Mutating a nanobody against a Spo0A homolog

The target is a stage 0 sporulation protein A homolog from Eubacteriales, possibly a single domain of it: MLTIGICDDRPLPRQLLEAFIHLYEEEKDLLFDIHQFGSGEELLEEVNQRGMIFDLLFLDNSMKKLTGLETAKQIRQSASMSVCSIVFVTSADDHDQFRQVQPLHVVCKPGTKEIMDVILERVLVKKGLWSA

The starting binder is a nanobody (VHH): QVQLVESGGGLVQAGGSLRLSCAASGSVSSISVMGWYRQAPGKQRDFLAVISSRGSTYYADSVKGRFTISRDNAKNTAYLQMNSLKVEDTAVYYCAAYTDASTFEPYWGQGTQVTVSS

Structure prediction before any mutation:
Amino acid sequence: MLTIGICDDRPLPRQLLEAFIHLYEEEKDLLFDIHQFGSGEELLEEVNQRGMIFDLLFLDNSMKKLTGLETAKQIRQSASMSVCSIVFVTSADDHDQFRQVQPLHVVCKPGTKEIMDVILERVLVKKGLWSA
Amino acid sequence: QVQLVESGGGLVQAGGSLRLSCAASGSVSSISVMGWYRQAPGKQRDFLAVISSRGSTYYADSVKGRFTISRDNAKNTAYLQMNSLKVEDTAVYYCAAYTDASTFEPYWGQGTQVTVSS
């Protein structure tokens, strides 16, 4: 079972993304463990204080306090999170800054369901949970 | 390129039912997912339900068992059947449509008011 985090300081984008993940669960007859975070600080608290481990994180970069990139840098410093797949969701044109944290993907808004499904498949394959 | 028009809102007593409709027009062949959201006075817009073109559904816990989303692909129309309505269901209800090209930023309708009186 994948553990997935969604981090965006706006509630509606988090809800929309989670809804698409749930539709994927229904379509593939899978069950994911999905968590939303309203800030990078909140996410880091779950990782650092409560020992939460995520297989996949979706990060918006344009958060008001910690950016998605700043949050990802701290995630990469955690040994337990070194293999976590990170996906940035951004409207920005300059994706080079994200390379330093080795993201699985950078989704330029607007994204697509096809891209979402491909990301989930890749993480499932990586974790040995894919069944064709 | 997609336009959405909600209808079916109104005043209803607690325990009652309403059916909302959302008719899509424009580039409707590209719509992969339709959904319903609501916004109560002074609150943020909240997710209620989504339905895919294949009929797969997902519901928020707050409405599961009371609300049913459905879709007529031939009419490009989504419906929200709302049963056992409560005063806290009072809100403006918004339809959303997601195309193959815009997964995270749907097209929105203008909303329809639902008022539940005790």
């Amino acid at each position: 079972m994948l553990t997935i985090g969604i981090c965006d300081d706006r509630p509606l984008p988090r809800q929309l993304l989670e809804a698409f993940i749930h539709l994927y669960e229904e379509e593939k007859d899978l069950l994911f463990d999905i968590h939303q975070f309203g800030s990078g600080e909140e996410l880091l608290e779950e990782v650092n204080q409560r020992g939460m481990i995520f297989d996949l994180l979706f990060l918006d970069n344009s958060m008001k306090k910690l950016t998605g990139l700043e949050t990802a840098k701290q995630i990469r410093q955690s040994a337990s999170m070194s293999v976590c797949s990170i996906v940035f969701v951004t409207s920005a044109d300059d994706h080079d800054q994200f390379r330093q944290v080795q993201p699985l993907h950078v989704v330029c808004k607007p994204g697509t369901k096809e891209i979402m499904d491909v990301i989930l498949e890749r993480v499932l394959v990586k974790k040995g949970l894919w069944s064709a | 390129q997609v336009q959405l028009v909600e209808s079916g809102g109104g005043l209803v007593q607690a325990g009652g039912s309403l059916r909302l409709s959302c008719a899509a027009s424009g580039s409707v062949s590209s719509i992969s997912v339709m959904g319903w959201y609501r916004q109560a006075p002074g609150k943020q817009r909240d997710f209620l339900a989504v339905i895919s073109s294949r009929g797969s559904t997902y519901y928020a816990d707050s409405v599961k068992g009371r609300f049913t989303i459905s879709r007529d692909n031939a009419k490009n129309t989504a419906y929200l059947q709302m049963n056992s309505l409560k005063v806290e269901d009072t809100a403006v209800y918004y339809c959303a449509a997601y195309t193959d090209a815009s997964t995270f930023e749907p097209y929105w309708g203008q909303g329809t008011q639902v008022t539940v009186s005790s």

The site comprises a helical face running from target Leu12 to Glu27 and a neighboring stretch from Cys108 to Ile115, where a strand leads through a loop into a helix. Numbering is sequential along each chain, not by an antibody scheme. Structures and binding outcomes alike are predictions, with no experiments behind them. Each candidate is compared with the template, the best design so far.

What does S102R+T103G+E105D do to the binder's CDR3? Ser102 and Thr103 hydrogen-bond to the target backbone around Gly111, Thr103 also meets target Phe20, and Glu105 grazes target Lys109. Predicted affinity is essentially unchanged, so the template stays. The bonds disappear, but binder Phe104 gains contact with target Leu16 and Phe20, which may compensate.

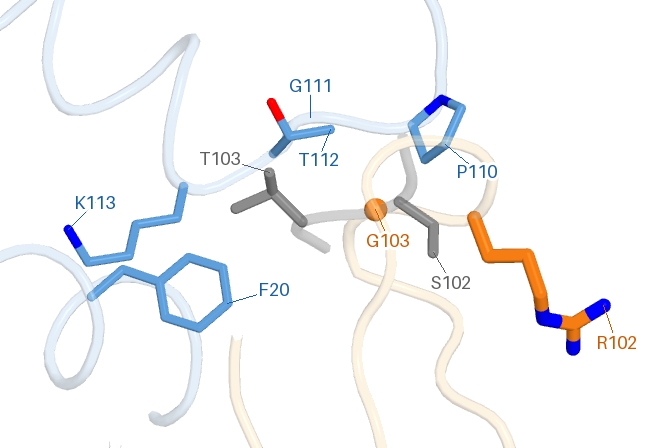
T103G and S102R near target Phe20 and Pro110 to Lys113, with old side chains gray, new ones orange and target residues blue. Only one of the repeated predictions is pictured each time, with dashes for its possible hydrogen bonds; some don't hold up in repeat predictions, and the text doesn't count them.

How does V50S fare, given that Val50 in CDR2 rests against target Ala19 and Leu23? The result is a large predicted loss, with no reliable placement of the binder. A small polar serine probably covers this hydrophobic patch poorly.

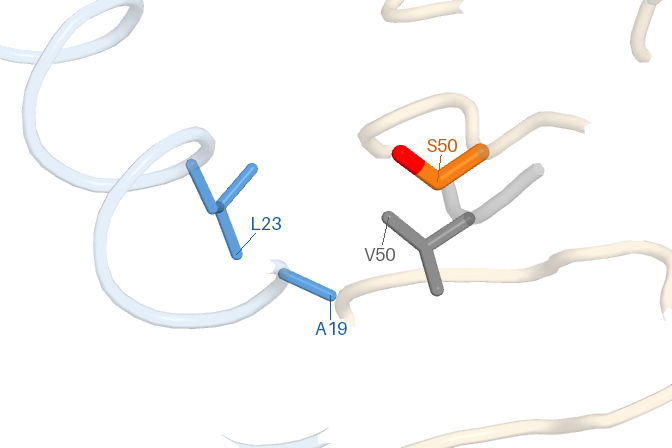
V50S beside target Ala19 and Leu23.

What about Y58Q, where CDR2's Tyr58 lies against target His22 and hydrogen-bonds to it? Predicted affinity decreases sharply, and the binding geometry becomes uncertain. Glutamine can still form hydrogen bonds, so the missing aromatic ring is the likelier cause.

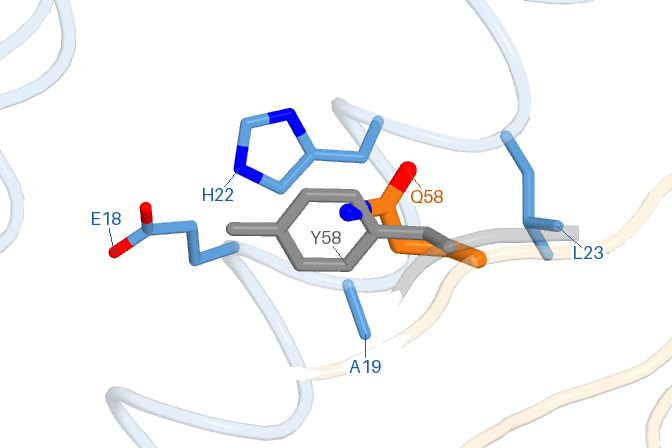
Y58Q with target Glu18, Ala19, His22 and Leu23.

Where does R54K+A101G lead? Arg54 in CDR2 forms a salt bridge with target Glu27 but sits near the positive target Lys113, while Ala101 in CDR3 skims the target loop. The candidate comes out level in the prediction and is not kept. Lys54 holds no steady contact and Gly101 only brushes target Thr112, suggesting that the salt bridge is worth little overall.

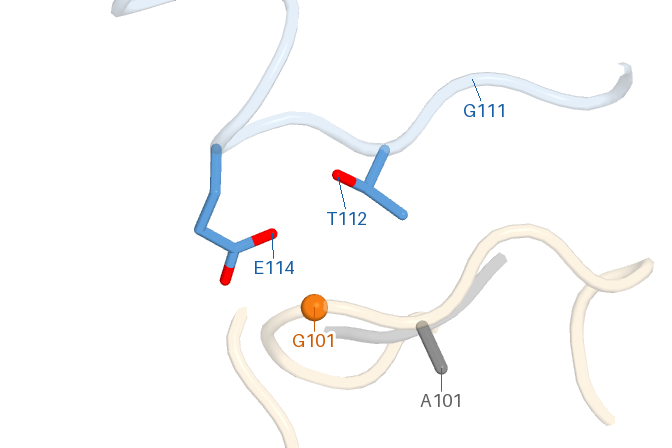
A101G near target Gly111, Thr112 and Glu114.

What happens with S56A+Y98Q+T103G? Ser56 in CDR2 lightly touches target Leu23, Glu26 and Glu27. In CDR3, Tyr98 covers target Leu16 and Phe20, and Thr103 bonds to the target loop. This is a predicted gain, and it becomes the template. Ala56 settles against Glu26 and Glu27, and binder Ser52 gains a hydrogen bond to Glu27. Gln98 keeps only Phe20, and Gly103 gives up its loop bonds. A closer CDR2 fit may explain the gain, though no single mutation can be credited.

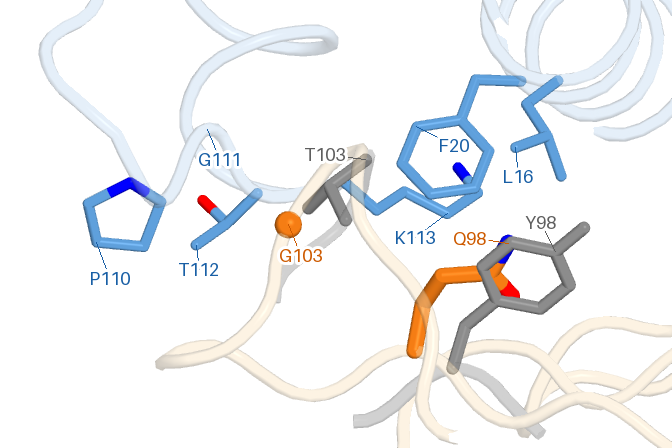
T103G and Y98Q with target Leu16, Phe20 and Pro110 to Lys113.

What follows from S52R+F104T? Ser52 supplies that bond to target Glu27, while Phe104 sits among target Leu17, Phe20, Val89 and Met116 and bonds through its backbone to Gly111. The pair is predicted to weaken binding greatly, leaving no trustworthy pose. Arginine may be too long to replace the serine, but the mutations cannot be separated.

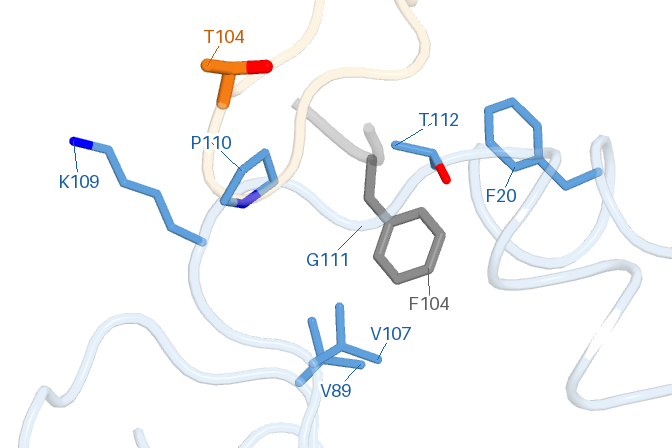
F104T, with the candidate laid onto the earlier pose, near target Phe20, Val89, Val107 and Lys109 to Thr112.

And V33L+S52R, which changes the same Glu27-bonding serine along with CDR1's Val33, a neighbor of target Phe20, Leu23 and Lys113? It comes out far behind in the prediction, again without a dependable pose. Both side chains grow, so crowding is plausible. The shared Arg52 is a suspect, though it is never tested alone.

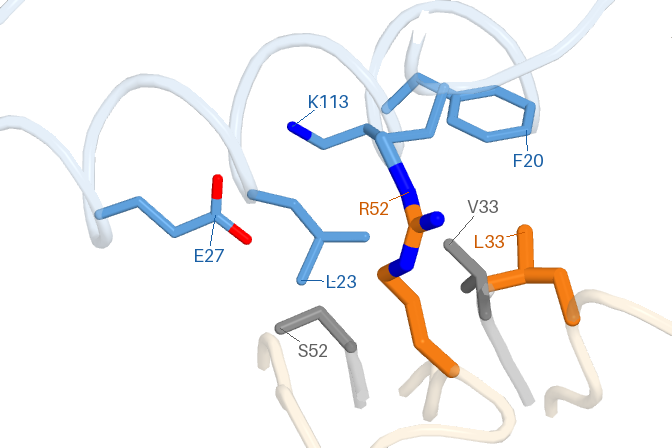
V33L and S52R with target Phe20, Leu23, Glu27 and Lys113.

How does CDR3 respond to T99E+F104I, when Thr99 only grazes target Thr112 and Phe104 occupies its hydrophobic pocket? Predicted affinity decreases. The binder shifts, Ile104 lies outside the pocket, and Glu99 just reaches target Glu114. Binder Ser32 gains a bond to Glu114, but Gln98 loses target Phe20 and Tyr58 loses its bond to target His22. The shift, or the meeting of two acids, may be responsible.

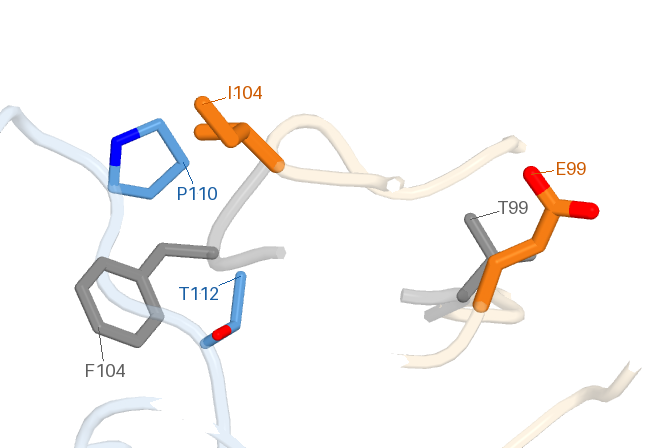
F104I and T99E, with the old binder laid onto the new pose, near target Pro110 and Thr112.

What comes of S32R+S52A+Q98R? Ser32 in CDR1 brushes target Lys113, Ser52 bonds to target Glu27, and Gln98 leans on target Phe20. The predicted loss is large, and no convincing complex emerges. Possible causes include the missing serine hydroxyl and added positive charge near Lys113.

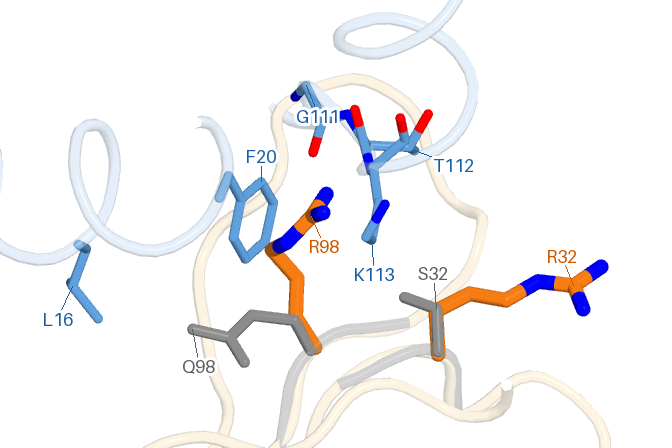
Q98R and S32R, with the candidate laid onto the earlier pose, near target Leu16, Phe20 and Gly111 to Lys113.

What does F104Q do alone, replacing the ring that contacts target Leu17, Phe20, Val89 and Met116? It is predicted to strengthen binding and becomes the template. Gln104 merely skims target Pro110, but other binder residues adjust: Gln98 bonds to the target's Gly111 backbone, Ser52 meets Lys113, and Ala56 reaches Leu23. Framework contacts with target Leu12 and Leu16 fade, as does Tyr58's hydrogen bond, although its ring stays against target His22. Vacating the pocket may let the rest of the binder sit better.

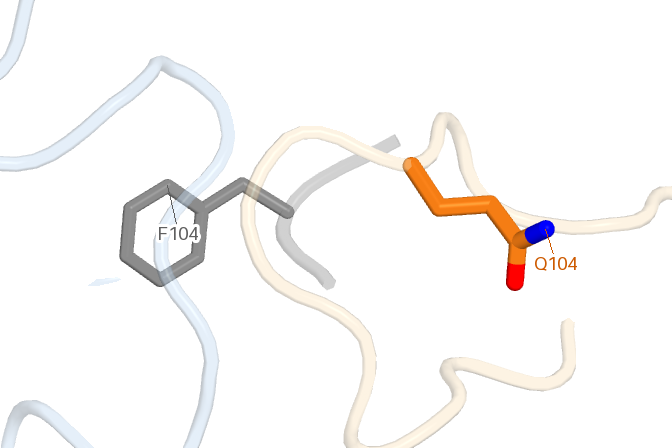
F104Q, with the old binder laid onto the new pose and no target residue close enough to draw.

What about D100G+Q104F, where Asp100 in CDR3 lies near the like-charged target Glu114 and Gln104 hardly meets the target? Predicted affinity falls steeply. Gly100 grazes target Thr112, Phe104 returns to the pocket, and the contacts just gained by Ser52, Ala56 and Gln98 vanish. This fits the idea that filling the pocket costs contacts elsewhere, although the flexible glycine may contribute.

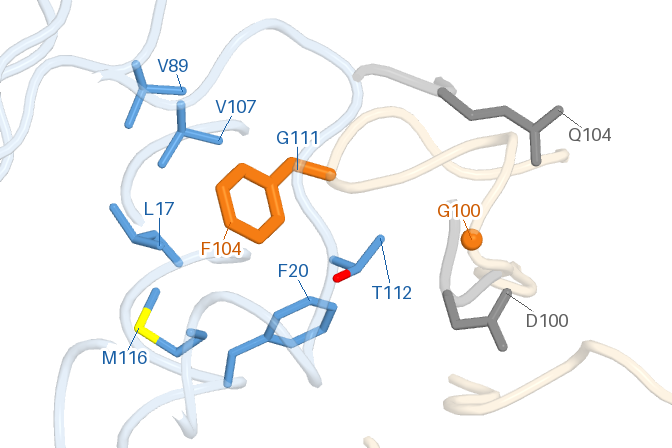
Q104F and D100G, with the old binder laid onto the new pose, among target Leu17, Phe20, Val89, Val107, Gly111, Thr112 and Met116.

How does G103R+P106F turn out? Gly103 now shares a backbone hydrogen bond with target Pro110, which Pro106 lightly touches. The candidate lands well behind in the prediction. Phe106 reaches target Leu16, but Arg103 finds no steady partner and binder Ala56 loses target Leu23. Glycine and proline each have unusual backbone preferences, so replacing both may reshape CDR3.

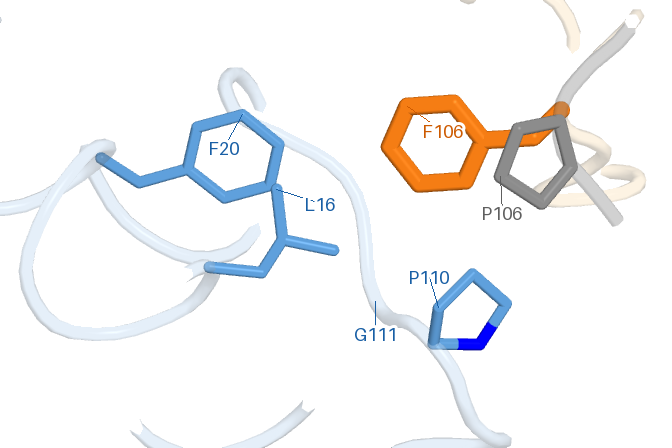
P106F with target Leu16, Phe20, Pro110 and Gly111.

What is the effect of V33Y+Y58I, with Val33 against target Phe20, Leu23 and Lys113, and Tyr58 against target Ala19 and His22? Binding is predicted to weaken severely, and the binder cannot be placed with assurance. Tyrosine may be too bulky at 33, while position 58 again loses its ring.

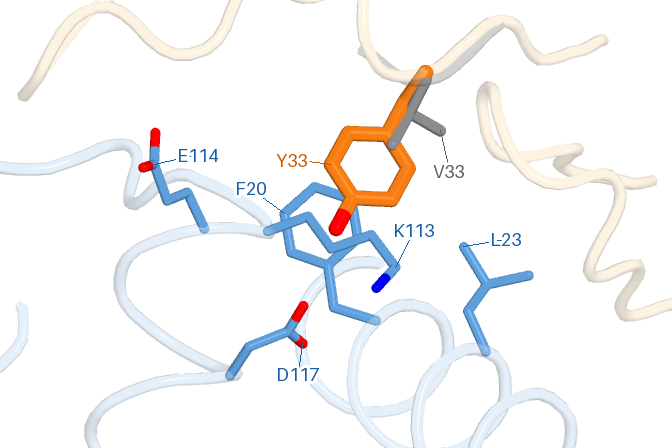
V33Y, with the candidate laid onto the earlier pose, near target Phe20, Leu23, Lys113, Glu114 and Asp117.

Where does A56T+D100N+S102A leave things? Ala56 contacts target Leu23, Glu26 and Glu27, Asp100 is near target Glu114, and Ser102 brushes target Cys108, Thr112 and Ile115. The answer is a predicted loss. Thr56 keeps the same partners, Asn100 meets Glu114 without charge repulsion, and Ala102 stays peripheral. However, binder Ser52 and Gln98 lose their bonds to target Glu27 and Gly111, perhaps because the larger threonine nudges CDR2.

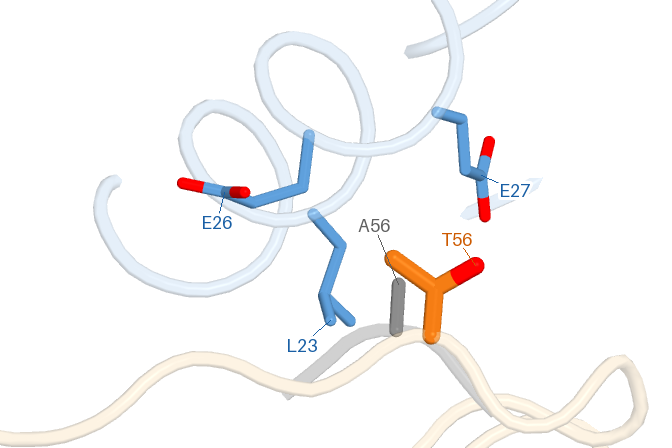
A56T beside target Leu23, Glu26 and Glu27.

What does R54K+Q98F bring? Arg54 pairs with target Glu27 near Lys113, and Gln98 touches target Phe20 while bonding to the Gly111 backbone. Predicted affinity increases, and the candidate becomes the template. Lys54 touches Glu27 without a salt bridge, and Phe98 trades the hydrogen bond for contact with both target Leu16 and Phe20. That hydrophobic cover is a plausible reason, since R54K appeared earlier in a neutral pair, but neither mutation is isolated.

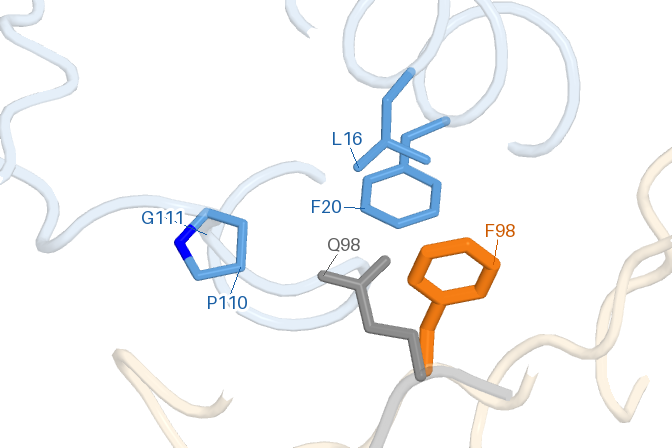
Q98F with target Leu16, Phe20, Pro110 and Gly111.

This candidate is the best overall, with a confidently modelled interface and a large predicted gain over the start. It carries R54K+S56A+Y98F+T103G+F104Q: QVQLVESGGGLVQAGGSLRLSCAASGSVSSISVMGWYRQAPGKQRDFLAVISSKGATYYADSVKGRFTISRDNAKNTAYLQMNSLKVEDTAVYYCAAFTDASGQEPYWGQGTQVTVSS

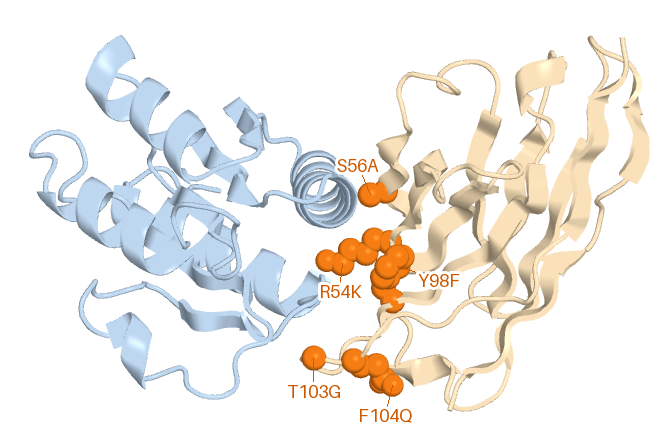
The final complex, with the target pale blue, the binder pale orange and side chains that differ from the start as orange spheres.

The predictions favor close hydrophobic cover of target Leu16, Ala19, Phe20 and Leu23, supplied by compact valines at binder positions 33 and 50 and by Phe47 and Phe98. They favor an aromatic ring at 58 against target His22. Near target Glu27, the preferred design has a small hydrogen-bonding serine at 52 and alanine at 56, with no need for a salt bridge from 54. Binder Ser32 bonds to target Glu114, and the nearby Asp100 is tolerated despite its charge. In CDR3, the predictions favor keeping Gly103 and Pro106, with glutamine at 104 rather than a ring in the pocket. They argue against serine at 50, against removing the ring at 58 and, less certainly because those mutations come in combinations, against extra bulk at 33 or 52.